The target is pyrroloquinoline quinone biosynthesis protein PqqD, from Bacteria candidate phyla.

Target sequence: MQLNILNKKPKRLWEWREYKKGSLIENGIVLNKTATFIWKLCDGKRSVNQIIREVLKKYNTSEERVKGDVLDWIETLLKEKTIELN

Starting minibinder sequence: DEEEEEEIFDAIVDAGEEAAKKKKLKAGKKITLIVEFNPDGTPESVTISAVEDDGKESVVRPFKPPTKFPDKTIRLTFIPFPNYSEAKKKQ

Computed backbone of the complex, before any changes:
Amino acid sequence: MQLNILNKKPKRLWEWREYKKGSLIENGIVLNKTATFIWKLCDGKRSVNQIIREVLKKYNTSEERVKGDVLDWIETLLKEKTIELN
Amino acid sequence: DEEEEEEIFDAIVDAGEEAAKKKKLKAGKKITLIVEFNPDGTPESVTISAVEDDGKESVVRPFKPPTKFPDKTIRLTFIPFPNYSEAKKKQ
């Protein structure tokens, strides 16, 4: 299932607001700054693999950690019905 | 006005991060944040509390709200995510 997700292009389903330390999705979900960076990339134009690469470019962390964290995060956003995968 | 809203939201994020750290919650575990405007009848006061699924609540910080916030309680869901250090730019 996760392999199938890597090629999908997540797209935000809610309006949201960005603040200095994170963001508020208008369904009441609060994200920290790092999660906000990923949320912003969920524009329907980037695959999960591309999002992972952007995180690796911006942050000093390992590919193994980012891949796991991003895949788990995308599943969380799907479960909360905040994104769709195309 | 926007500056006050940003201060309240930043405090909300700080409260979520602090609660997640204090309870050693893994990423993806939801934390309910209770934002109470005027919780003791004092004008312009805000308390942010974090509540886990087991019903435990801790007050994180008082905060002075902007004038436009309702005299009510707001429930928000904080979902923790790891904080990474930003990569250094080559100068």

Every structure and binding outcome here is a computer prediction, with nothing measured at the bench.

Problem: Is the E86H, A87W variant predicted to bind more strongly or more weakly than its parent, the starting design?

Solution: More weakly. In the binder's tail, Glu86 forms a salt bridge with target Lys58, and Ala87 hydrogen-bonds to that residue's backbone. Both links disappear as the binder shifts. His86 turns to target Arg65, while Trp87 takes over the contacts that binder Tyr84 had with target Val55, Tyr59 and Thr61. The two rings probably compete for one pocket. Neither edit is kept.

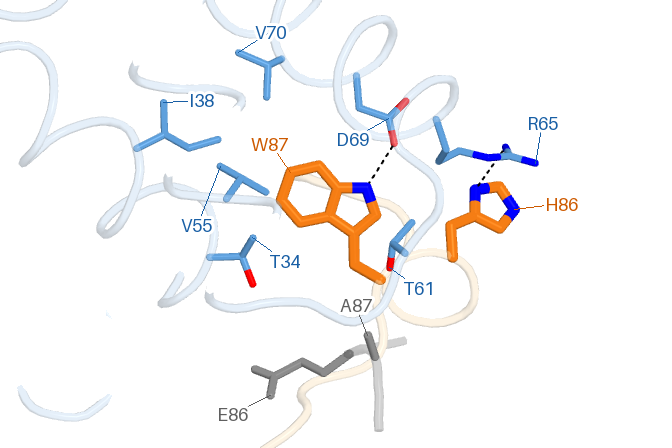
E86H and A87W near target Ile38, Val55, Arg65 and Asp69, with the old binder overlaid on the new pose, old side chains gray, new ones orange and target residues blue. These views use one predicted model apiece and draw its polar contacts as dashes; a bond that most other predictions lack is treated as absent in the text.

Problem: Which label fits the prediction for E5S, T77F and S85L: beneficial, detrimental or neutral?

Solution: Neutral, so the parent stays. Binder position 77 pairs with target Gly28 and Val30, and position 85 with target Asn60, all through backbone hydrogen bonds that survive the new side chains. In the binder's helix, Ser5 gives up the salt bridge to target Arg17 at no evident net cost.

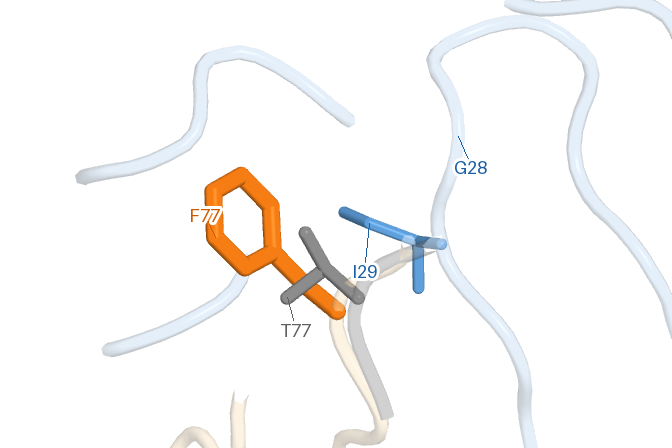
T77F beside target Gly28 and Ile29.

Problem: What do E6K and S85Y do to complex formation?

Solution: They are predicted to leave it about the same, and are set aside. Lys6 still leans on target Tyr19 but loses Lys20. Tyr85 trades a backbone bond to target Asn60 for contacts with Tyr59, Thr61, Arg65 and Asp69. The gains and losses may simply cancel.

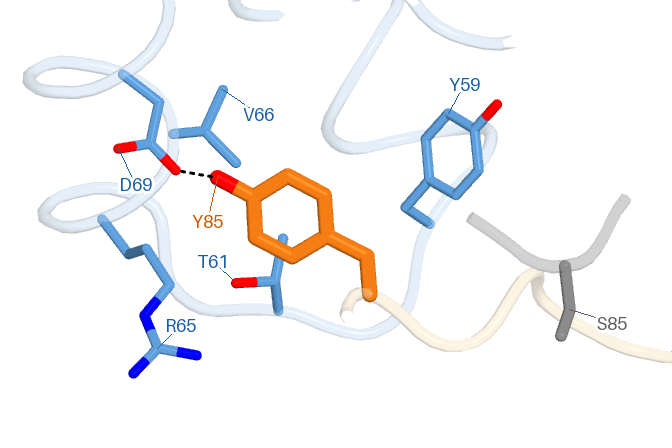
S85Y with target Tyr59, Thr61, Arg65 and Asp69.

Problem: Stronger or weaker: which describes predicted binding with E6R and Y84W?

Solution: Neither; it is about equal, and the parent stands. Like the tyrosine it replaces, Trp84 lies against target Val55, Tyr59 and Thr61 and hydrogen-bonds to Asp69. Both side chains combine a ring with a hydrogen-bond donor, which may explain the tolerance. Arg6 loses target Lys20 and only grazes Tyr19.

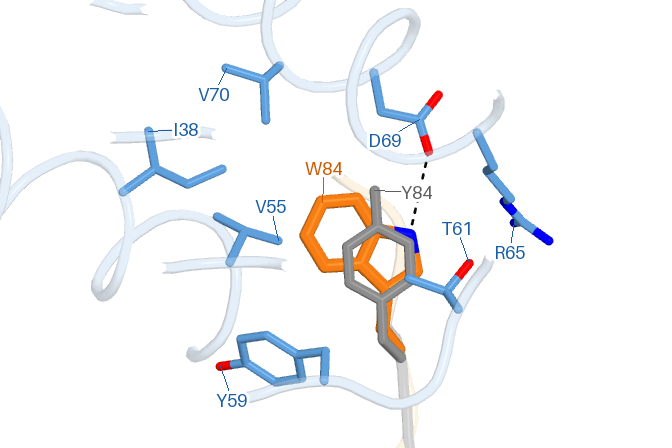
Y84W among target Ile38, Val55, Tyr59 and Asp69.

Problem: Are F78W, F81R and N83Q together beneficial, detrimental or neutral?

Solution: Strongly detrimental in the prediction, so all are dropped. Binder Phe81, in the loop after the pairing strand, nestles among target Thr34, Ala35, Ile38, Asp69 and Trp73. Arginine keeps only part of that packing and brings a charge into a largely nonpolar site. Trp78 and Gln83 both lose target Asn32, and binder Ile79 loses its backbone bond to target Val30. Any of the edits could contribute.

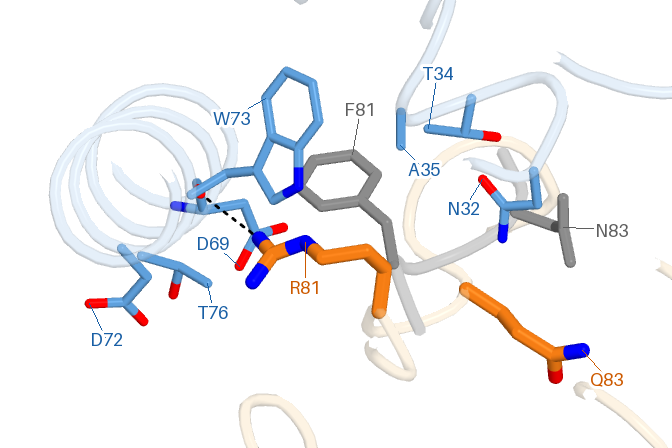
F81R and N83Q near target Asn32, Ala35, Asp69 and Trp73.

Problem: How does complex formation respond to F9P and A87F?

Solution: It is predicted to be disfavoured, and the parent remains. Phe9 spreads from the binder's helix across target Tyr19, Gly22, Ser23, Leu24 and Val30. Proline, which tends to disrupt helices, reaches only Tyr19, and binder Glu5 loses its contacts too. Phe87 adds packing along target residues 57 to 60, apparently too little to compensate.

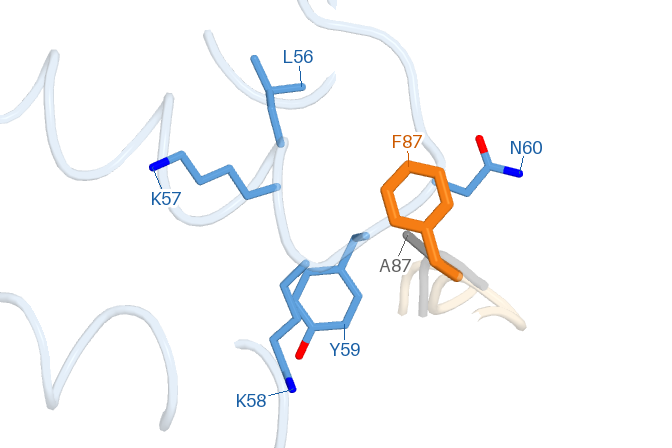
A87F alongside target Lys57, Lys58, Tyr59 and Asn60.

Problem: Should we expect stronger or weaker binding from F78L and F81D?

Solution: Far weaker, by prediction, and the variant is discarded. The binder shifts, and neither new side chain holds a lasting contact. Leu78 leaves target Val30 and Asn32, where the strand's phenylalanine rested. Asp81 likely suits the old pocket poorly, being short, charged and liable to repel target Asp69.

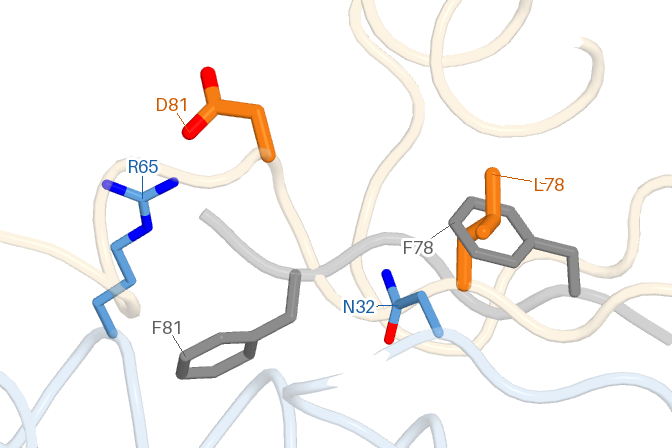
F78L and F81D with target Asn32 and Arg65.

Problem: Beneficial, detrimental or neutral: where do F78V and Y84W fall?

Solution: They are predicted to be highly detrimental and are not kept. Trp84 again fills its pocket and bonds to target Asp69, as it did in the neutral variant with E6R. Suspicion therefore falls on Val78, which touches target Val30 but falls short of Asn32. Binder Glu17 also loses its hydrogen bond to that asparagine.

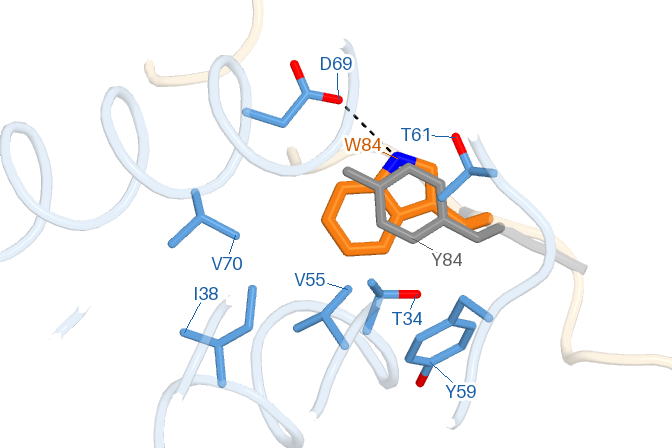
Y84W among target Thr34, Ile38, Tyr59 and Asp69.

Problem: What is the effect of E6D, F9S and F78I on complex formation?

Solution: It is predicted to be heavily disfavoured, leaving the parent in place. Ser9 retains only target Tyr19, Asp6 scarcely reaches that ring, and Ile78 loses target Asn32. Both original phenylalanines touch target Val30, so removing them together probably thins a shared hydrophobic patch.

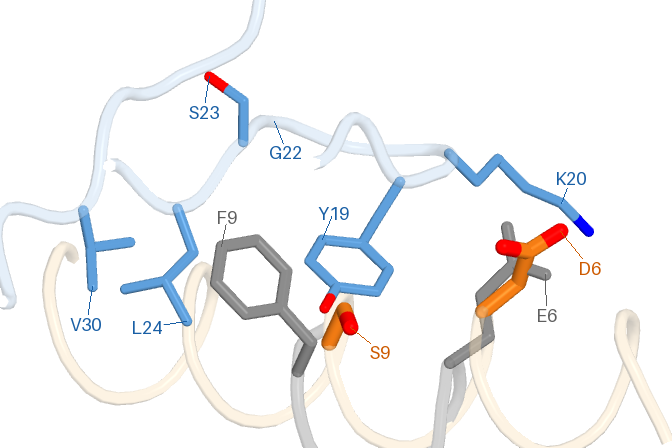
F9S and E6D facing target Tyr19, Lys20, Leu24 and Val30.

Problem: Do L76Q, Y84V and E86Y make predicted binding stronger or weaker?

Solution: Weaker, so none carries forward. Val84 disengages, and Tyr86 steps into the vacated pocket, even supplying the hydrogen bond to target Asp69. On the binder's strand, Gln76 keeps target Val30 but loses Gly28, and binder Ile12 also parts from that valine. The cost could lie in the rearranged tail or in this reduced packing.

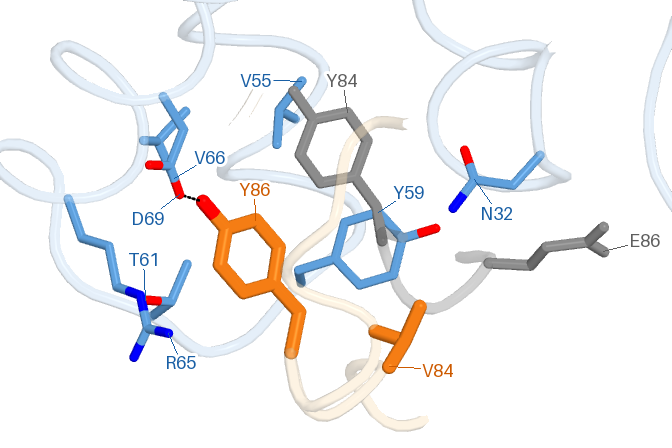
E86Y and Y84V near target Val55, Tyr59, Arg65 and Asp69.

Problem: Would you call D10M, L76Y and Y84Q beneficial, detrimental or neutral?

Solution: The prediction is neutral, and the parent is unchanged. Met10 stays against target Lys21 without aspartate's hydrogen bond, while Tyr76 covers target Leu24 and Val30. Gln84 gives up much of tyrosine's packing but touches target Tyr59 and hydrogen-bonds to Thr61. In this combination, at least, a ring at binder position 84 is dispensable.

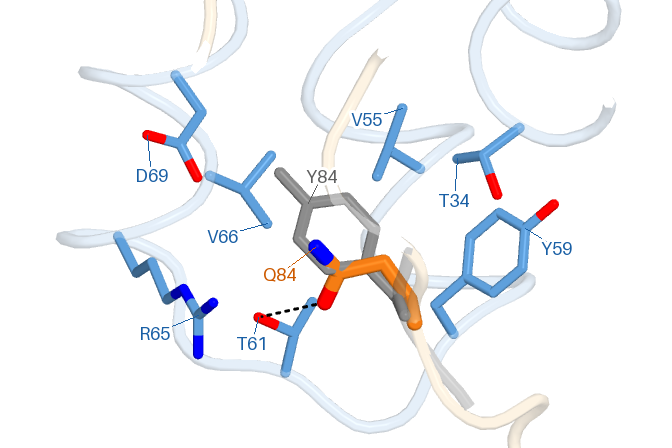
Y84Q with target Tyr59, Thr61 and Asp69.

Problem: How do E6Q and K30L affect complex formation?

Solution: It is predicted to be favoured, and this variant becomes the parent. Gln6 preserves glutamate's contacts with target Tyr19 and Lys20 while removing a charge from a very acidic stretch of helix. In a binder loop, Leu30 gives up the salt bridge to target Glu80 but rests on both Glu80 and Thr76. That nonpolar contact may help, though the edits are not separated. Binder Ala27 and Gly28 also gain contacts, but they did so in variants that brought no improvement.

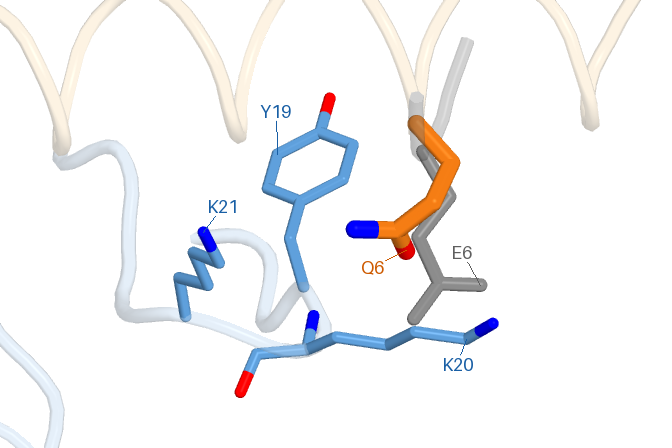
E6Q beside target Tyr19, Lys20 and Lys21.

Problem: Against this new parent, is predicted binding stronger or weaker with E5S, Q6E and Y84L?

Solution: Weaker, and the edits are dropped. Ser5 loses the salt bridge to target Arg17, although Glu6 picks it up. Leu84 touches target Thr34, Tyr59 and Thr61, but its side chain cannot hydrogen-bond to Asp69. A polar group may matter here: tryptophan and glutamine each appear in a tolerated variant, whereas valine and leucine do not. Undoing E6Q could also contribute.

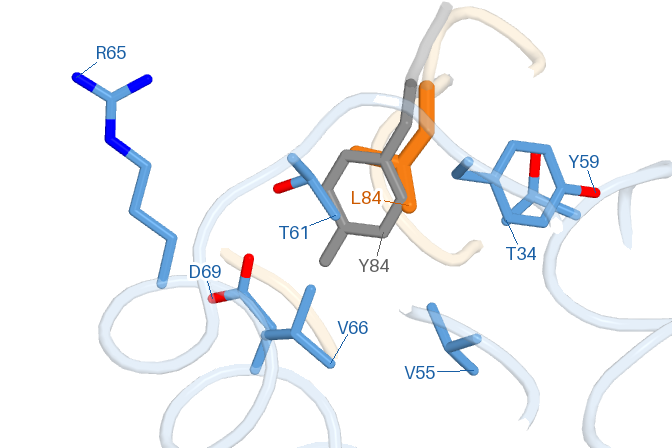
Y84L near target Thr34, Tyr59, Thr61 and Asp69.

Problem: Which label suits E2G, Q6R and F81R: beneficial, detrimental or neutral?

Solution: Severely detrimental, as modelled, so the parent stays. Arg81 abandons the phenylalanine's pocket and merely brushes target Thr34. In the helix, Gly2 loses a salt bridge to target Arg17, and Arg6 loses target Lys20. Since Arg6 was tolerated earlier, the emptied pocket is a likelier cause.

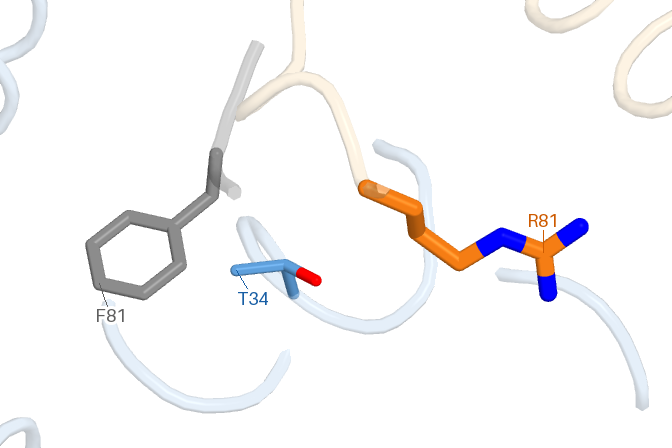
F81R beside target Thr34.

Problem: What happens to complex formation with A27R and F78E?

Solution: It is predicted to be sharply disfavoured, and neither edit is kept. Where loop residue Ala27 simply touched target Asp69, arginine forms salt bridges with both Asp69 and Asp72. Glu78, however, loses target Asn32 and places a charge against nonpolar Val30. That penalty plausibly outweighs the new bridges, although binder Gly28 and Leu30 lose contacts as well.

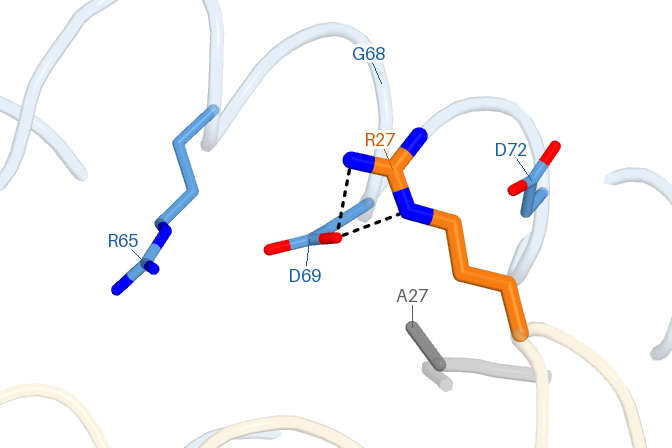
A27R with target Gly68, Asp69 and Asp72.

Problem: Is the V13T, F81W variant expected to be a stronger or weaker binder?

Solution: A much weaker one in the prediction, and it is set aside. Trp81 touches the same target residues as phenylalanine, and Thr13 keeps valine's contacts while adding a hydrogen bond to target Tyr19. These local contacts do not explain the drop. Further along the helix, binder Glu5 loses target Tyr19 and binder Phe9 loses target Gly22, so either edit might be disturbing the wider fit.

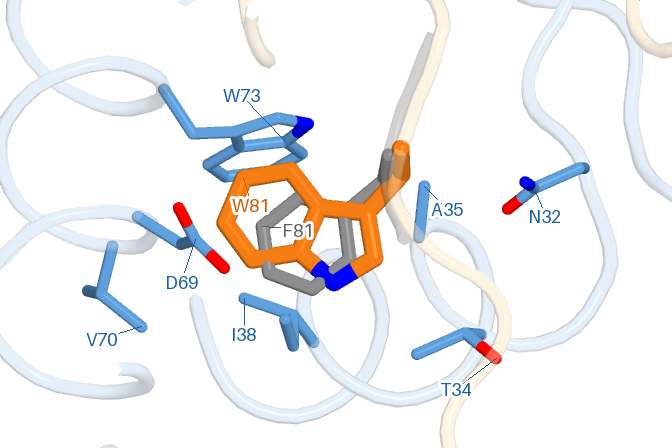
F81W among target Thr34, Ala35, Ile38, Val70 and Trp73.

Problem: Is pairing F78L with N83W beneficial, detrimental or neutral?

Solution: The computed effect is very detrimental, so the parent holds. Leu78 keeps target Val30 but loses Asn32, and Trp83 exchanges a hydrogen bond to target Thr34 for glancing contacts. Every variant replacing Phe78 so far fares far worse. Each has other edits too, but the pattern suggests that this surface needs phenylalanine's shape as well as its hydrophobicity.

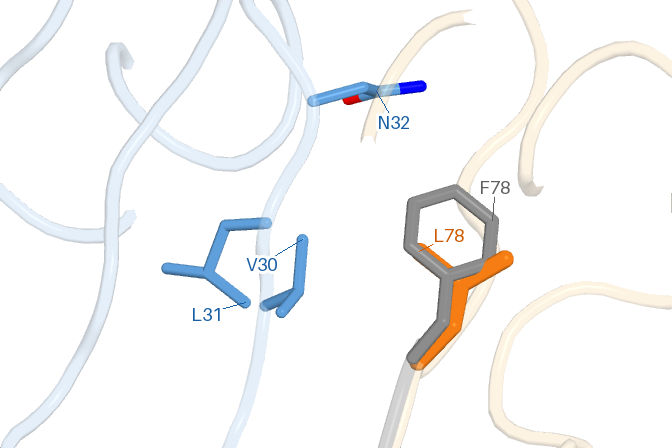
F78L over target Val30, Leu31 and Asn32.

Problem: How does complex formation fare with E44G, P62K and A87L?

Solution: It is predicted to be favoured, and all three edits enter the parent. Leu87 preserves alanine's backbone bond to target Lys58 and extends its packing from Tyr59 alone to Lys57, Lys58 and Asn60 as well. Leucine can lie against an aromatic ring and the nonpolar stems of lysines, a plausible source of the gain. Binder Gly44 and Lys62 make no lasting target contact, but could act through the fold.

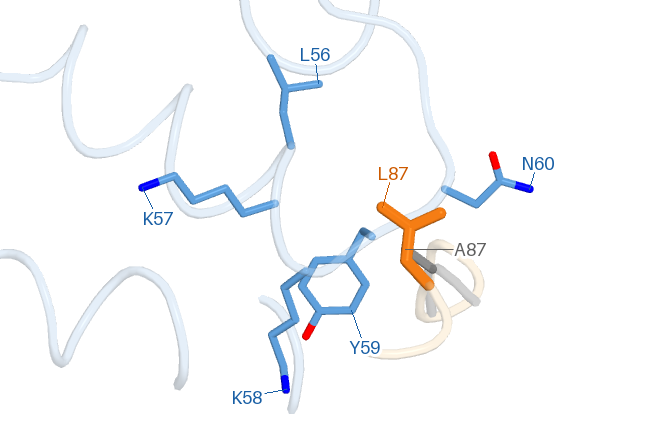
A87L against target Lys57, Lys58, Tyr59 and Asn60.

Problem: With E52D and D54N, is predicted binding stronger or weaker?

Solution: Neither; it is about equal, and the parent is retained. Binder position 52 lies in a strand and 54 in a loop, and neither engages the target before or after these conservative edits.

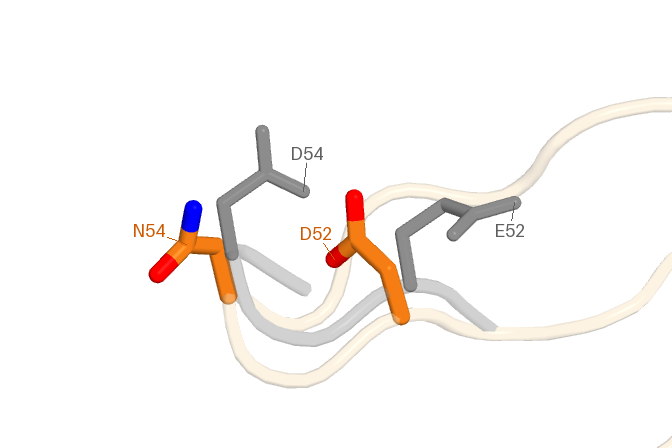
E52D and D54N, with no target residue close enough to show.

The best design overall carries E6Q, K30L, E44G, P62K and A87L, and is predicted to bind far better than the starting design.

Final sequence: DEEEEQEIFDAIVDAGEEAAKKKKLKAGKLITLIVEFNPDGTPGSVTISAVEDDGKESVVRKFKPPTKFPDKTIRLTFIPFPNYSELKKKQ

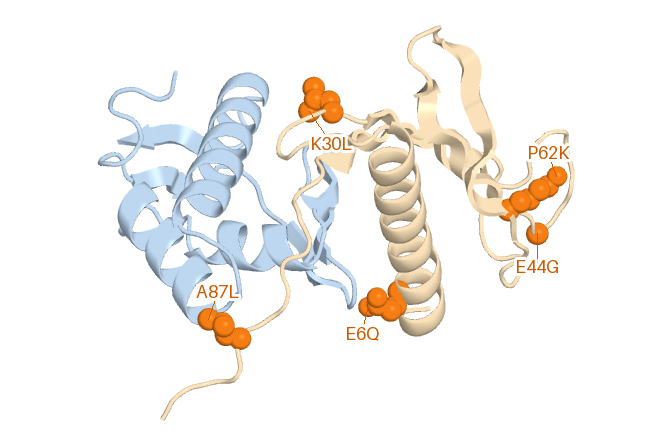
The final complex, with the target pale blue, the binder pale orange and side chains that differ from the start as orange spheres.

For this target, the predictions favor a binder strand that pairs its backbone with target Gly28 and Val30, supported by three phenylalanines. Binder Phe78 covers target Val30 and Asn32, Phe81 fills the pocket around target Ile38 and Trp73, and Phe9 spans target Tyr19, Leu24 and Val30 from the helix. Binder position 84 seems to prefer a side chain that can both pack and hydrogen-bond, as tyrosine does near target Tyr59 and Asp69.

At the edges, the favored combinations give the binder neutral, polar Gln6 beside target Lys20, Leu30 against target Thr76 and Glu80, and Leu87 along target residues 57 to 60. Binder positions 77 and 85, which bond through their backbones, appear more permissive. The predictions argue against charge at binder positions 78 or 81, smaller side chains or tryptophan in place of the phenylalanines, proline in the helix, and bulky tail residues that compete with Tyr84 for its pocket.